# Designing a minibinder against a GPP34 family phosphoprotein

Target, a GPP34 family phosphoprotein from *Rhodococcus rhodnii*: MAATPTLAEDLLLLLFDPRSGTIAGEGTLFYTLGGAILAELARSGKVTVEGRRVATADTTPPADPFLAEQWERIGARPRSVQTVIAEVGPRLRAPVLDRLVERGDIRLTAISRG

Starting binder, a 75-residue minibinder: MEEIYELNVDLSEAEEKYEERRESLRSFFEDAKESGKAEEVKEVFEAFFELIKEEDPDPESSAAKQQKAFLEELL

Here is the predicted structure of the unmutated complex.
């Protein structure tokens, strides 16, 4: 069976504007992606979230290496969800876009200088 | 430098691709409810929504609208 897209992949894809090819909310994208990672880990029981604090809840990492990398960064000591989102999110744009390209959902069409 | 990406379908097919992703998102939220994790997921969404509002306080921004849509799917 093909792997199910991560929540981060689904959310990022839904932020595309099909007419312009731009991503809605680029300035806050890493918060969205960081939140998506935590939400997926919470759903699968790999972290617990209580009182706006998050900690890893299982000694077995997620099977997906991408999720496992982020899970390792969170750690077992309870931390503010906001802080963890801010730490995890900044490097997620590129790997999530890469996963969308690999799946065939999007393609790189140009590189421009801003 | 910015990379420019586009959907790997023409515009006439883009709505079908988006609906596929919306269904995947709905399935995620249903799984969270069935596994008893809905409140933890909601706390995460509320937390990142608050962070985004601090950076971009315009409730009519594209990001604010999409966050609202995500929360409505959870409820």
């Amino acid at each position: 069976m093909a792997a199910t897209p991560t929540l981060a992949e689904d959310l990022l894809l839904l932020l595309f504007d099909p007419r312009s090819g731009t991503i809605a909310g680029e300035g806050t994208l890493f918060y969205t992606l960081g939140g998506a990672i935590l939400a997926e880990l919470a759903r699968s029981g790999k972290v617990t979230v209580e009182g706006r604090r998050v900690a890893t809840a299982d000694t077995t990492p997620p099977a997906d290496p991408f999720l496992a990398e982020q899970w390792e960064r969170i750690g077992a000591r309870p931390r503010s969800v906001q802080t963890v989102i801010a730490e995890v999110g900044p490097r997620l744009r590129a790997p999530v876009l890469d996963r969308l390209v690999e799946r065939g959902d999007i393609r790189l069409t140009a590189i421009s200088r801003g | 430098m910015e990379e420019i990406y586009e959907l790997n379908v023409d515009l006439s097919e883009a709505e079908e691709k988006y609906e596929e992703r919306r269904e995947s998102l709905r399935s995620f939220f249903e799984d969270a409810k069935e596994s008893g994790k809905a409140e933890e997921v909601k706390e995460v969404f509320e937390a990142f929504f608050e962070l985004i509002k601090e950076e971009d306080p315009d409730p009519e921004s594209s990001a604010a609208k999409q966050q609202k849509a995500f929360l409505e799917e959870l409820l």

The binder met the target in two ways. Its first strand, residues 2 to 7, paired backbone to backbone with the target's strand around R107 to S112, and the binder's Y5 reached F16, L97, V101, I106 and L108. Its helices covered a greasy surface that included the target's L7, L11, L13, L14, L38 and A39. Charges ringed that surface: the target's D10, R43, R52, D105 and R107 all had oppositely charged partners on the binder.

Every structure and every outcome here was computed, not measured at the bench. Each variant was compared with the working design, meaning the best one so far.

## I to Y at position 4

The first variant carried one swap, I to Y at position 4, in the binder's strand. In silico it came out about level with the working design, which stayed as it was. I4 had paired through its backbone with the target's T109 and A110 and rested its side chain on A110. Y4 kept only the T109 pairing, while its ring touched T109 and I111. The new side-chain contacts may have made up for the lost pairing.

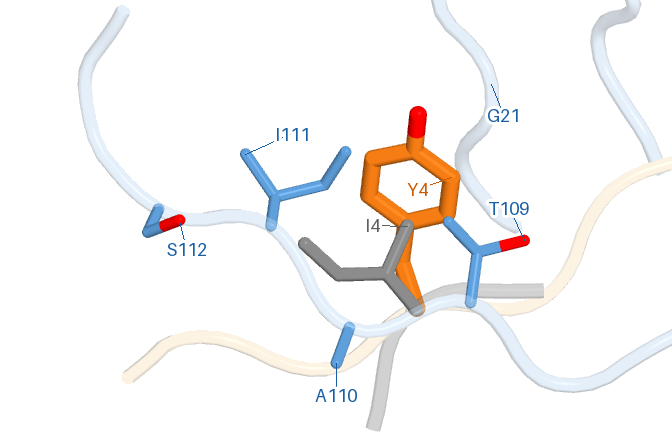
I to Y at position 4 of the binder, with the old side chain in gray, the new one in orange, and the target's T109, A110 and I111 among the residues in blue. Dashes in these pictures mark polar contacts in a single prediction; a bond that most other predictions lack is treated as absent in the text.

## R to I at position 21, A to E at position 32, L to F at position 51

Three swaps came together here: R21 to I and A32 to E on the first helix, and L51 to F on the second. The variant was predicted to impair binding severely, so it was dropped. Before, R21 had formed a salt bridge with the target's D10, A32 had sat close to R43 with little contact, and L51 had lain against Y31, Q82 and I85. Afterwards the model could not place the binder reliably, so there were no new contacts to interpret, and no single swap could be blamed.

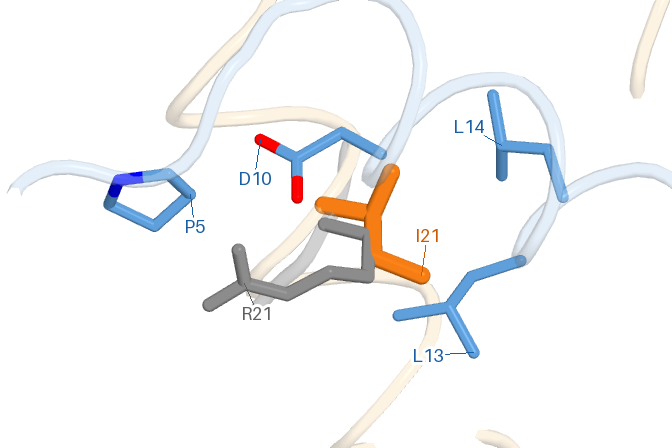
R to I at position 21 in the triple variant, drawn with the target's D10, L13 and L14.

## R to I at position 21

This variant made the R to I swap at position 21 alone. It outperformed the working design in silico and replaced it. The salt bridge with the target's D10 was gone, but I21 still lay against D10, L13 and L14. A likely reason is that a greasy side chain suits the two leucines better than a charged one. The result also suggests that the trouble in the triple variant came from A32 to E, L51 to F, or the combination.

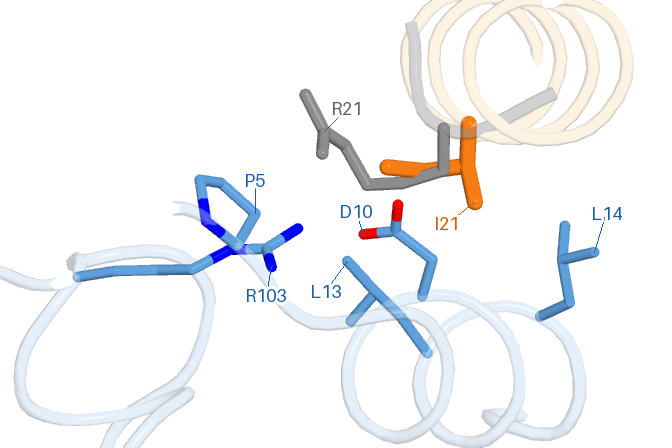
R to I at position 21 as a single swap, beside the target's D10, L13 and L14.

## E to D at position 2, S to N at position 24

Next came E to D at position 2, at the start of the strand, and S to N at position 24, on the first helix. Computed binding hardly moved, and the working design was kept. D2 held the same backbone pairing with the target's S112, and N24 kept the hydrogen bond to D10 that S24 had made. Both swaps were conservative, which fits the flat result.

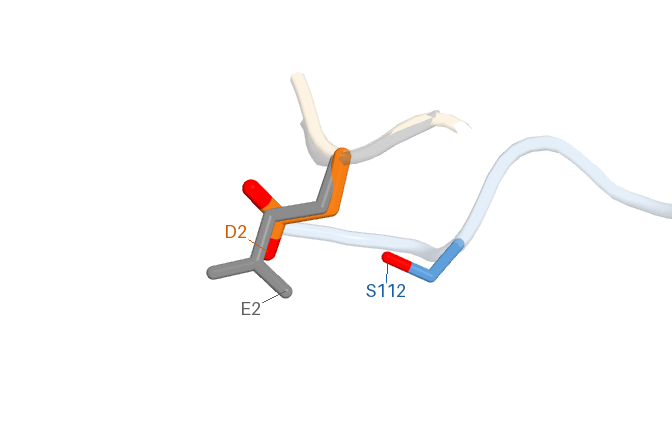
E to D at position 2, next to the target's S112.

## L to I at position 11, L to W at position 51, A to S at position 63

This variant combined L to I at position 11, L to W at position 51 and A to S at position 63. It underperformed in silico and was set aside. I11 touched the target's P18 and R19 just as L11 had, and position 63 made little contact either way. The visible change was at position 51, where W51 gave up Q82 and I85 for T28 and F30 and kept Y31. The bulkier ring may have fitted poorly, but the three swaps were never separated.

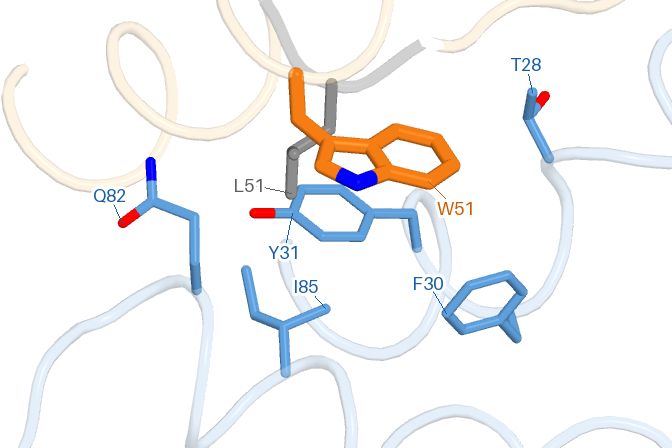
L to W at position 51, with the target's T28, F30, Y31, Q82 and I85.

## K to E at position 17

A single swap followed, K to E at position 17 on the first helix. It was predicted to destabilize the complex, and the working design stood. K17 had formed a salt bridge with the target's D105, whereas E17 had no lasting contact with the target. The probable cause is simple: two negative charges repel.

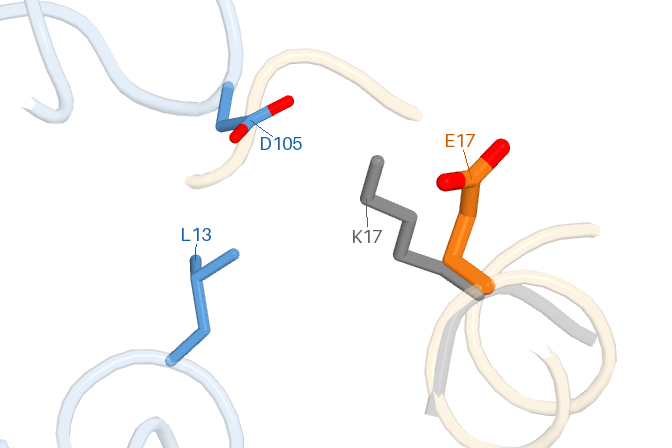
K to E at position 17, near the target's L13 and D105.

## L to D at position 11, K to I at position 37

Here L became D at position 11 and K became I at position 37. Computed binding went down sharply, and the variant was rejected. L11 had rested on the target's P18 and R19, but D11 held on to nothing. I37 left R43 for A39, A42 and V49, as the whole binder shifted on the target. Losing a greasy contact beside P18 may have contributed, though the pair was not tested separately.

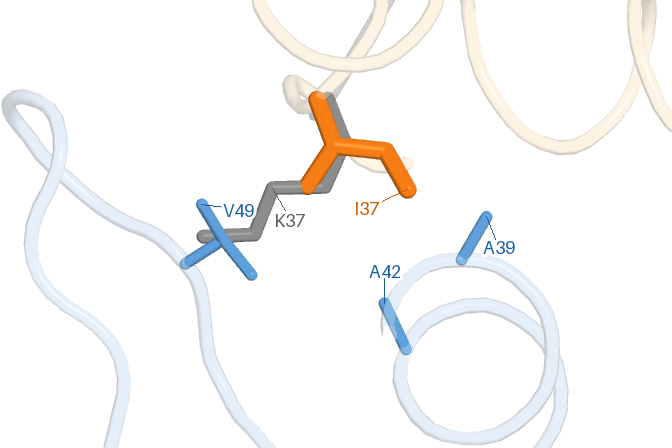
K to I at position 37, with the old binder laid onto the new pose and the target's A39, A42 and V49 drawn.

## S to A at position 35, V to L at position 41

The next variant paired S to A at position 35 with V to L at position 41. Together they were expected to hurt binding, and neither was kept. Position 35 only skirted the target's R43 before and after. V41 had packed against R43, while L41 turned to A39, and the neighboring V44 lost its own contact with A39. Crowding around that small alanine is one possible explanation.

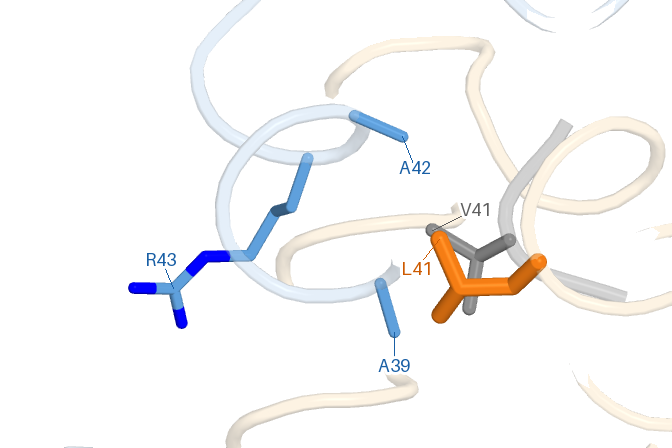
V to L at position 41, with the target's A39, A42 and R43.

## L to E at position 7

This was a lone swap, L to E at position 7, at the end of the binder's strand. The variant underperformed in silico, so L7 stayed. L7 had touched the target's L13, F16 and P18, and its backbone had bonded to R107. E7 kept only F16. Elsewhere the binder's E3 gained a salt bridge with R93, evidently not enough to compensate. A charged side chain probably sits badly among such greasy neighbors.

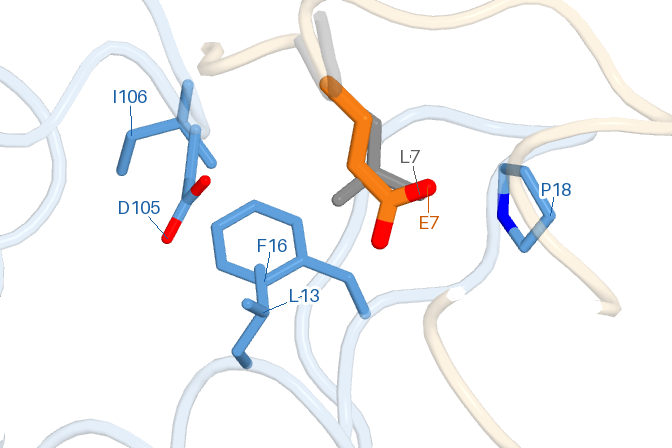
L to E at position 7, with the target's L13, F16 and P18 among the residues drawn.

## E to Y at position 43, A to R at position 63

Two swaps arrived together, E to Y at position 43 and A to R at position 63. The variant was predicted to improve binding and became the working design. E43 had touched the target's V49 and R52 and bonded to the backbone of G51 and R52; Y43 lay against R52 and V81 instead. A63 had made little contact, but R63 reached L14, L15, F16, D17 and A24. The longer side chain may account for some of the gain, though the two swaps cannot be scored apart.

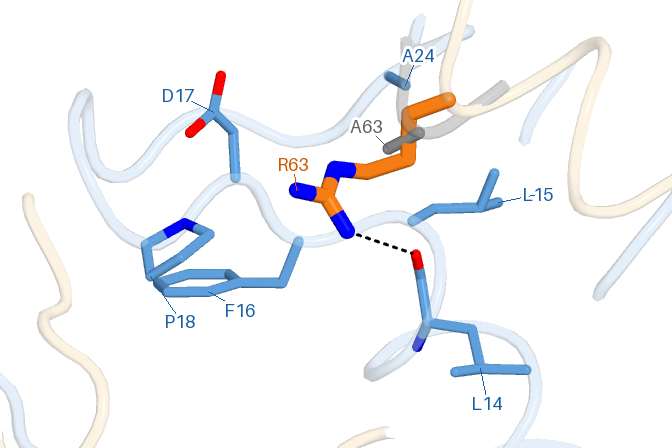
A to R at position 63, with the target's L14, L15, F16, D17 and A24.

## M to N at position 1, Y to F at position 18, F to M at position 48

This variant brought M to N at position 1, Y to F at position 18 and F to M at position 48. It was predicted to stabilize the complex further, and all three swaps were carried forward. N1 lost M1's contact with the target's I111. F18 stayed on L14 and P18 but gave up a hydrogen bond to the backbone of F16, a bond that R63 now made. M48 kept Y31, T32 and G35. The contacts did not show which swap helped.

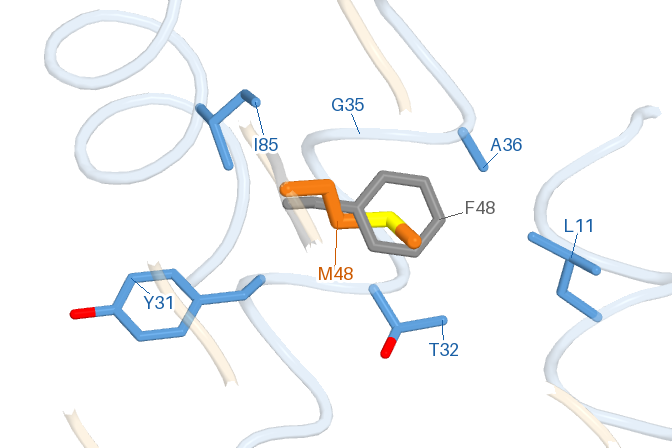
F to M at position 48, with the target's Y31, T32 and G35 among the residues drawn.

## E to R at position 3, A to L at position 32, A to T at position 64

E became R at position 3, A became L at position 32, and A became T at position 64. The variant was predicted to impair binding badly and went no further. On paper R3 looked useful, since it kept the target's L108 and added a salt bridge with D98. L32 gained contact with R43, and T64 lost the slight contact A64 had made. Nearby, V44 let go of A39 and F45 let go of L7. These changes do not clearly explain so large a drop.

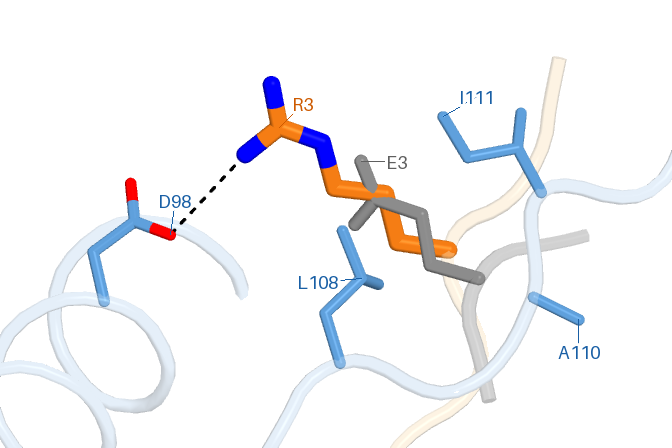
E to R at position 3, with the target's D98 and L108 among the residues drawn.

## V to R at position 44

Only one residue changed here, V to R at position 44 in the middle of the second helix. Computed binding fell heavily, and V44 was retained. V44 had packed against the target's G35, L38 and A39, while R44 made only glancing contact around G35, L38, V81 and I85. A long, charged side chain was probably a poor match for this small, greasy patch.

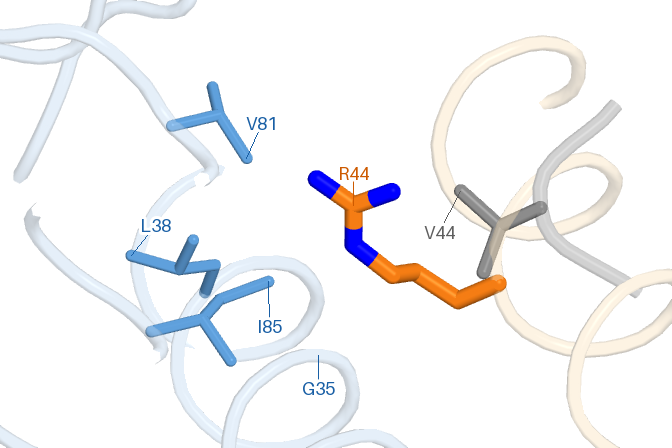
V to R at position 44, with the old binder laid onto the new pose and the target's G35, L38, V81 and I85 drawn.

## N to Q at position 1, E to Q at position 6, F to W at position 45

This variant joined N to Q at position 1, E to Q at position 6 and F to W at position 45. It was expected to hurt binding, and the working design held. Q1 picked up the target's I111. Q6 kept its backbone pairing and a hydrogen bond with R107 but lost the salt bridge. W45 kept A39 and lost L7 and L11. The missing charge and the lost leucine contacts could each have mattered, and nothing here separates them.

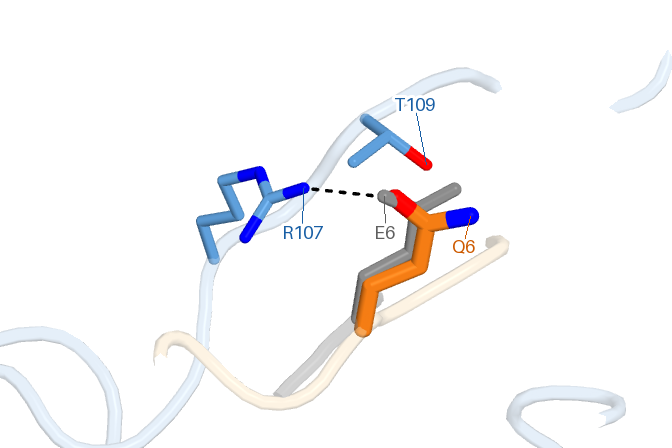
E to Q at position 6, with the target's R107 and T109.

## Y to S at position 5, D to M at position 31

Y became S at position 5 in the strand, and D became M at position 31 on the first helix. The variant was predicted to destabilize the complex and was not adopted. Y5 had touched the target's F16, L97, V101, I106 and L108; S5 kept F16 alone. M31 still lay on R43 but without D31's salt bridge. The small, polar serine probably left a greasy pocket poorly filled, although the swap at position 31 may share the blame.

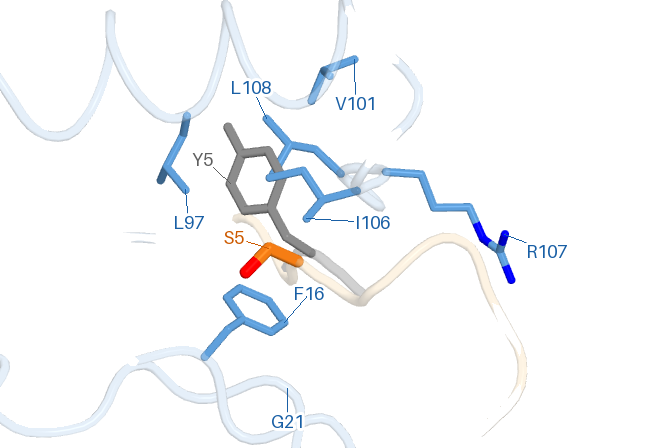
Y to S at position 5, with the target's F16, L97, V101, I106 and L108 among the residues drawn.

## E to A at position 55

The last variant held one swap, E to A at position 55, near the end of the second helix. Its computed binding matched the working design's, which therefore stayed unchanged. E55 had rested on the target's T28 and Y31, and A55 barely met either. Those contacts apparently contributed little.

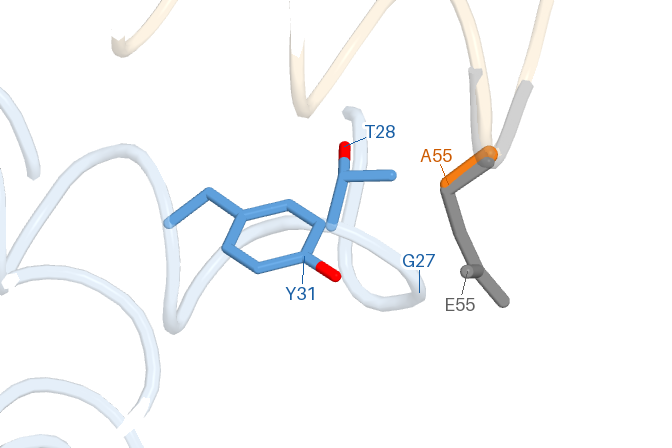
E to A at position 55, with the target's T28 and Y31 among the residues drawn.

## The design that came out on top

The overall best was the variant with N1, F18 and M48, which also carried I21, Y43 and R63 from earlier rounds. It was predicted to bind far better than the starting design.

Final binder: NEEIYELNVDLSEAEEKFEEIRESLRSFFEDAKESGKAEEVKYVFEAMFELIKEEDPDPESSRAKQQKAFLEELL

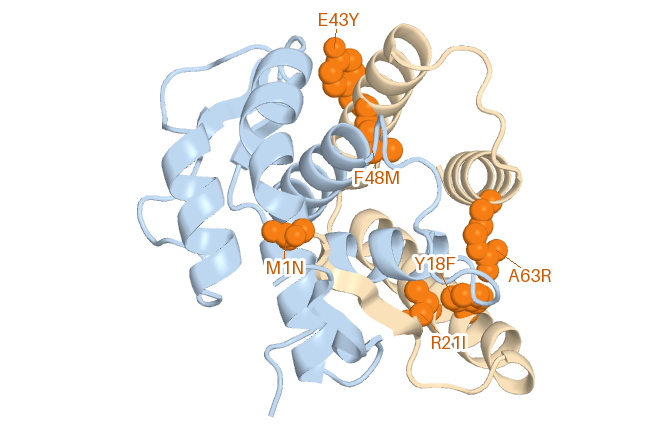
The whole final complex, with the target in pale blue, the binder in pale orange, and the side chains that differ from the start as orange spheres.

## What this target wanted from a binder

The predictions favored greasy side chains over the target's greasy surface. The clearest evidence came from single swaps: I21 beside L13 and L14 was an improvement, while a charge at position 7 or 44 was costly. Y5, L11 and F45 fit the same pattern, but their swaps were tested only in company. Size seemed to matter too, since both aromatic replacements for L51 appeared in losing groups.

Around the rim, the predictions favored charges opposite to the target's. K17 facing D105 was the firmest case. E6 facing R107 and D31 facing R43 were probably worth keeping, with less certainty. A salt bridge was no guarantee, though: losing the one to D10 came with a gain.

R63, beside L14 to D17, belonged to a winning pair and is a reasonable choice, as are Y43, N1, F18 and M48, though none was proved alone. Position 55 tolerated alanine, and position 4 accepted either isoleucine or tyrosine. Position 32 called for caution, because both of its swaps sat in variants that fell far behind.

The predictions therefore advised against putting charge into the greasy center, reversing charge at the rim, or trading a well-packed side chain for a small polar one.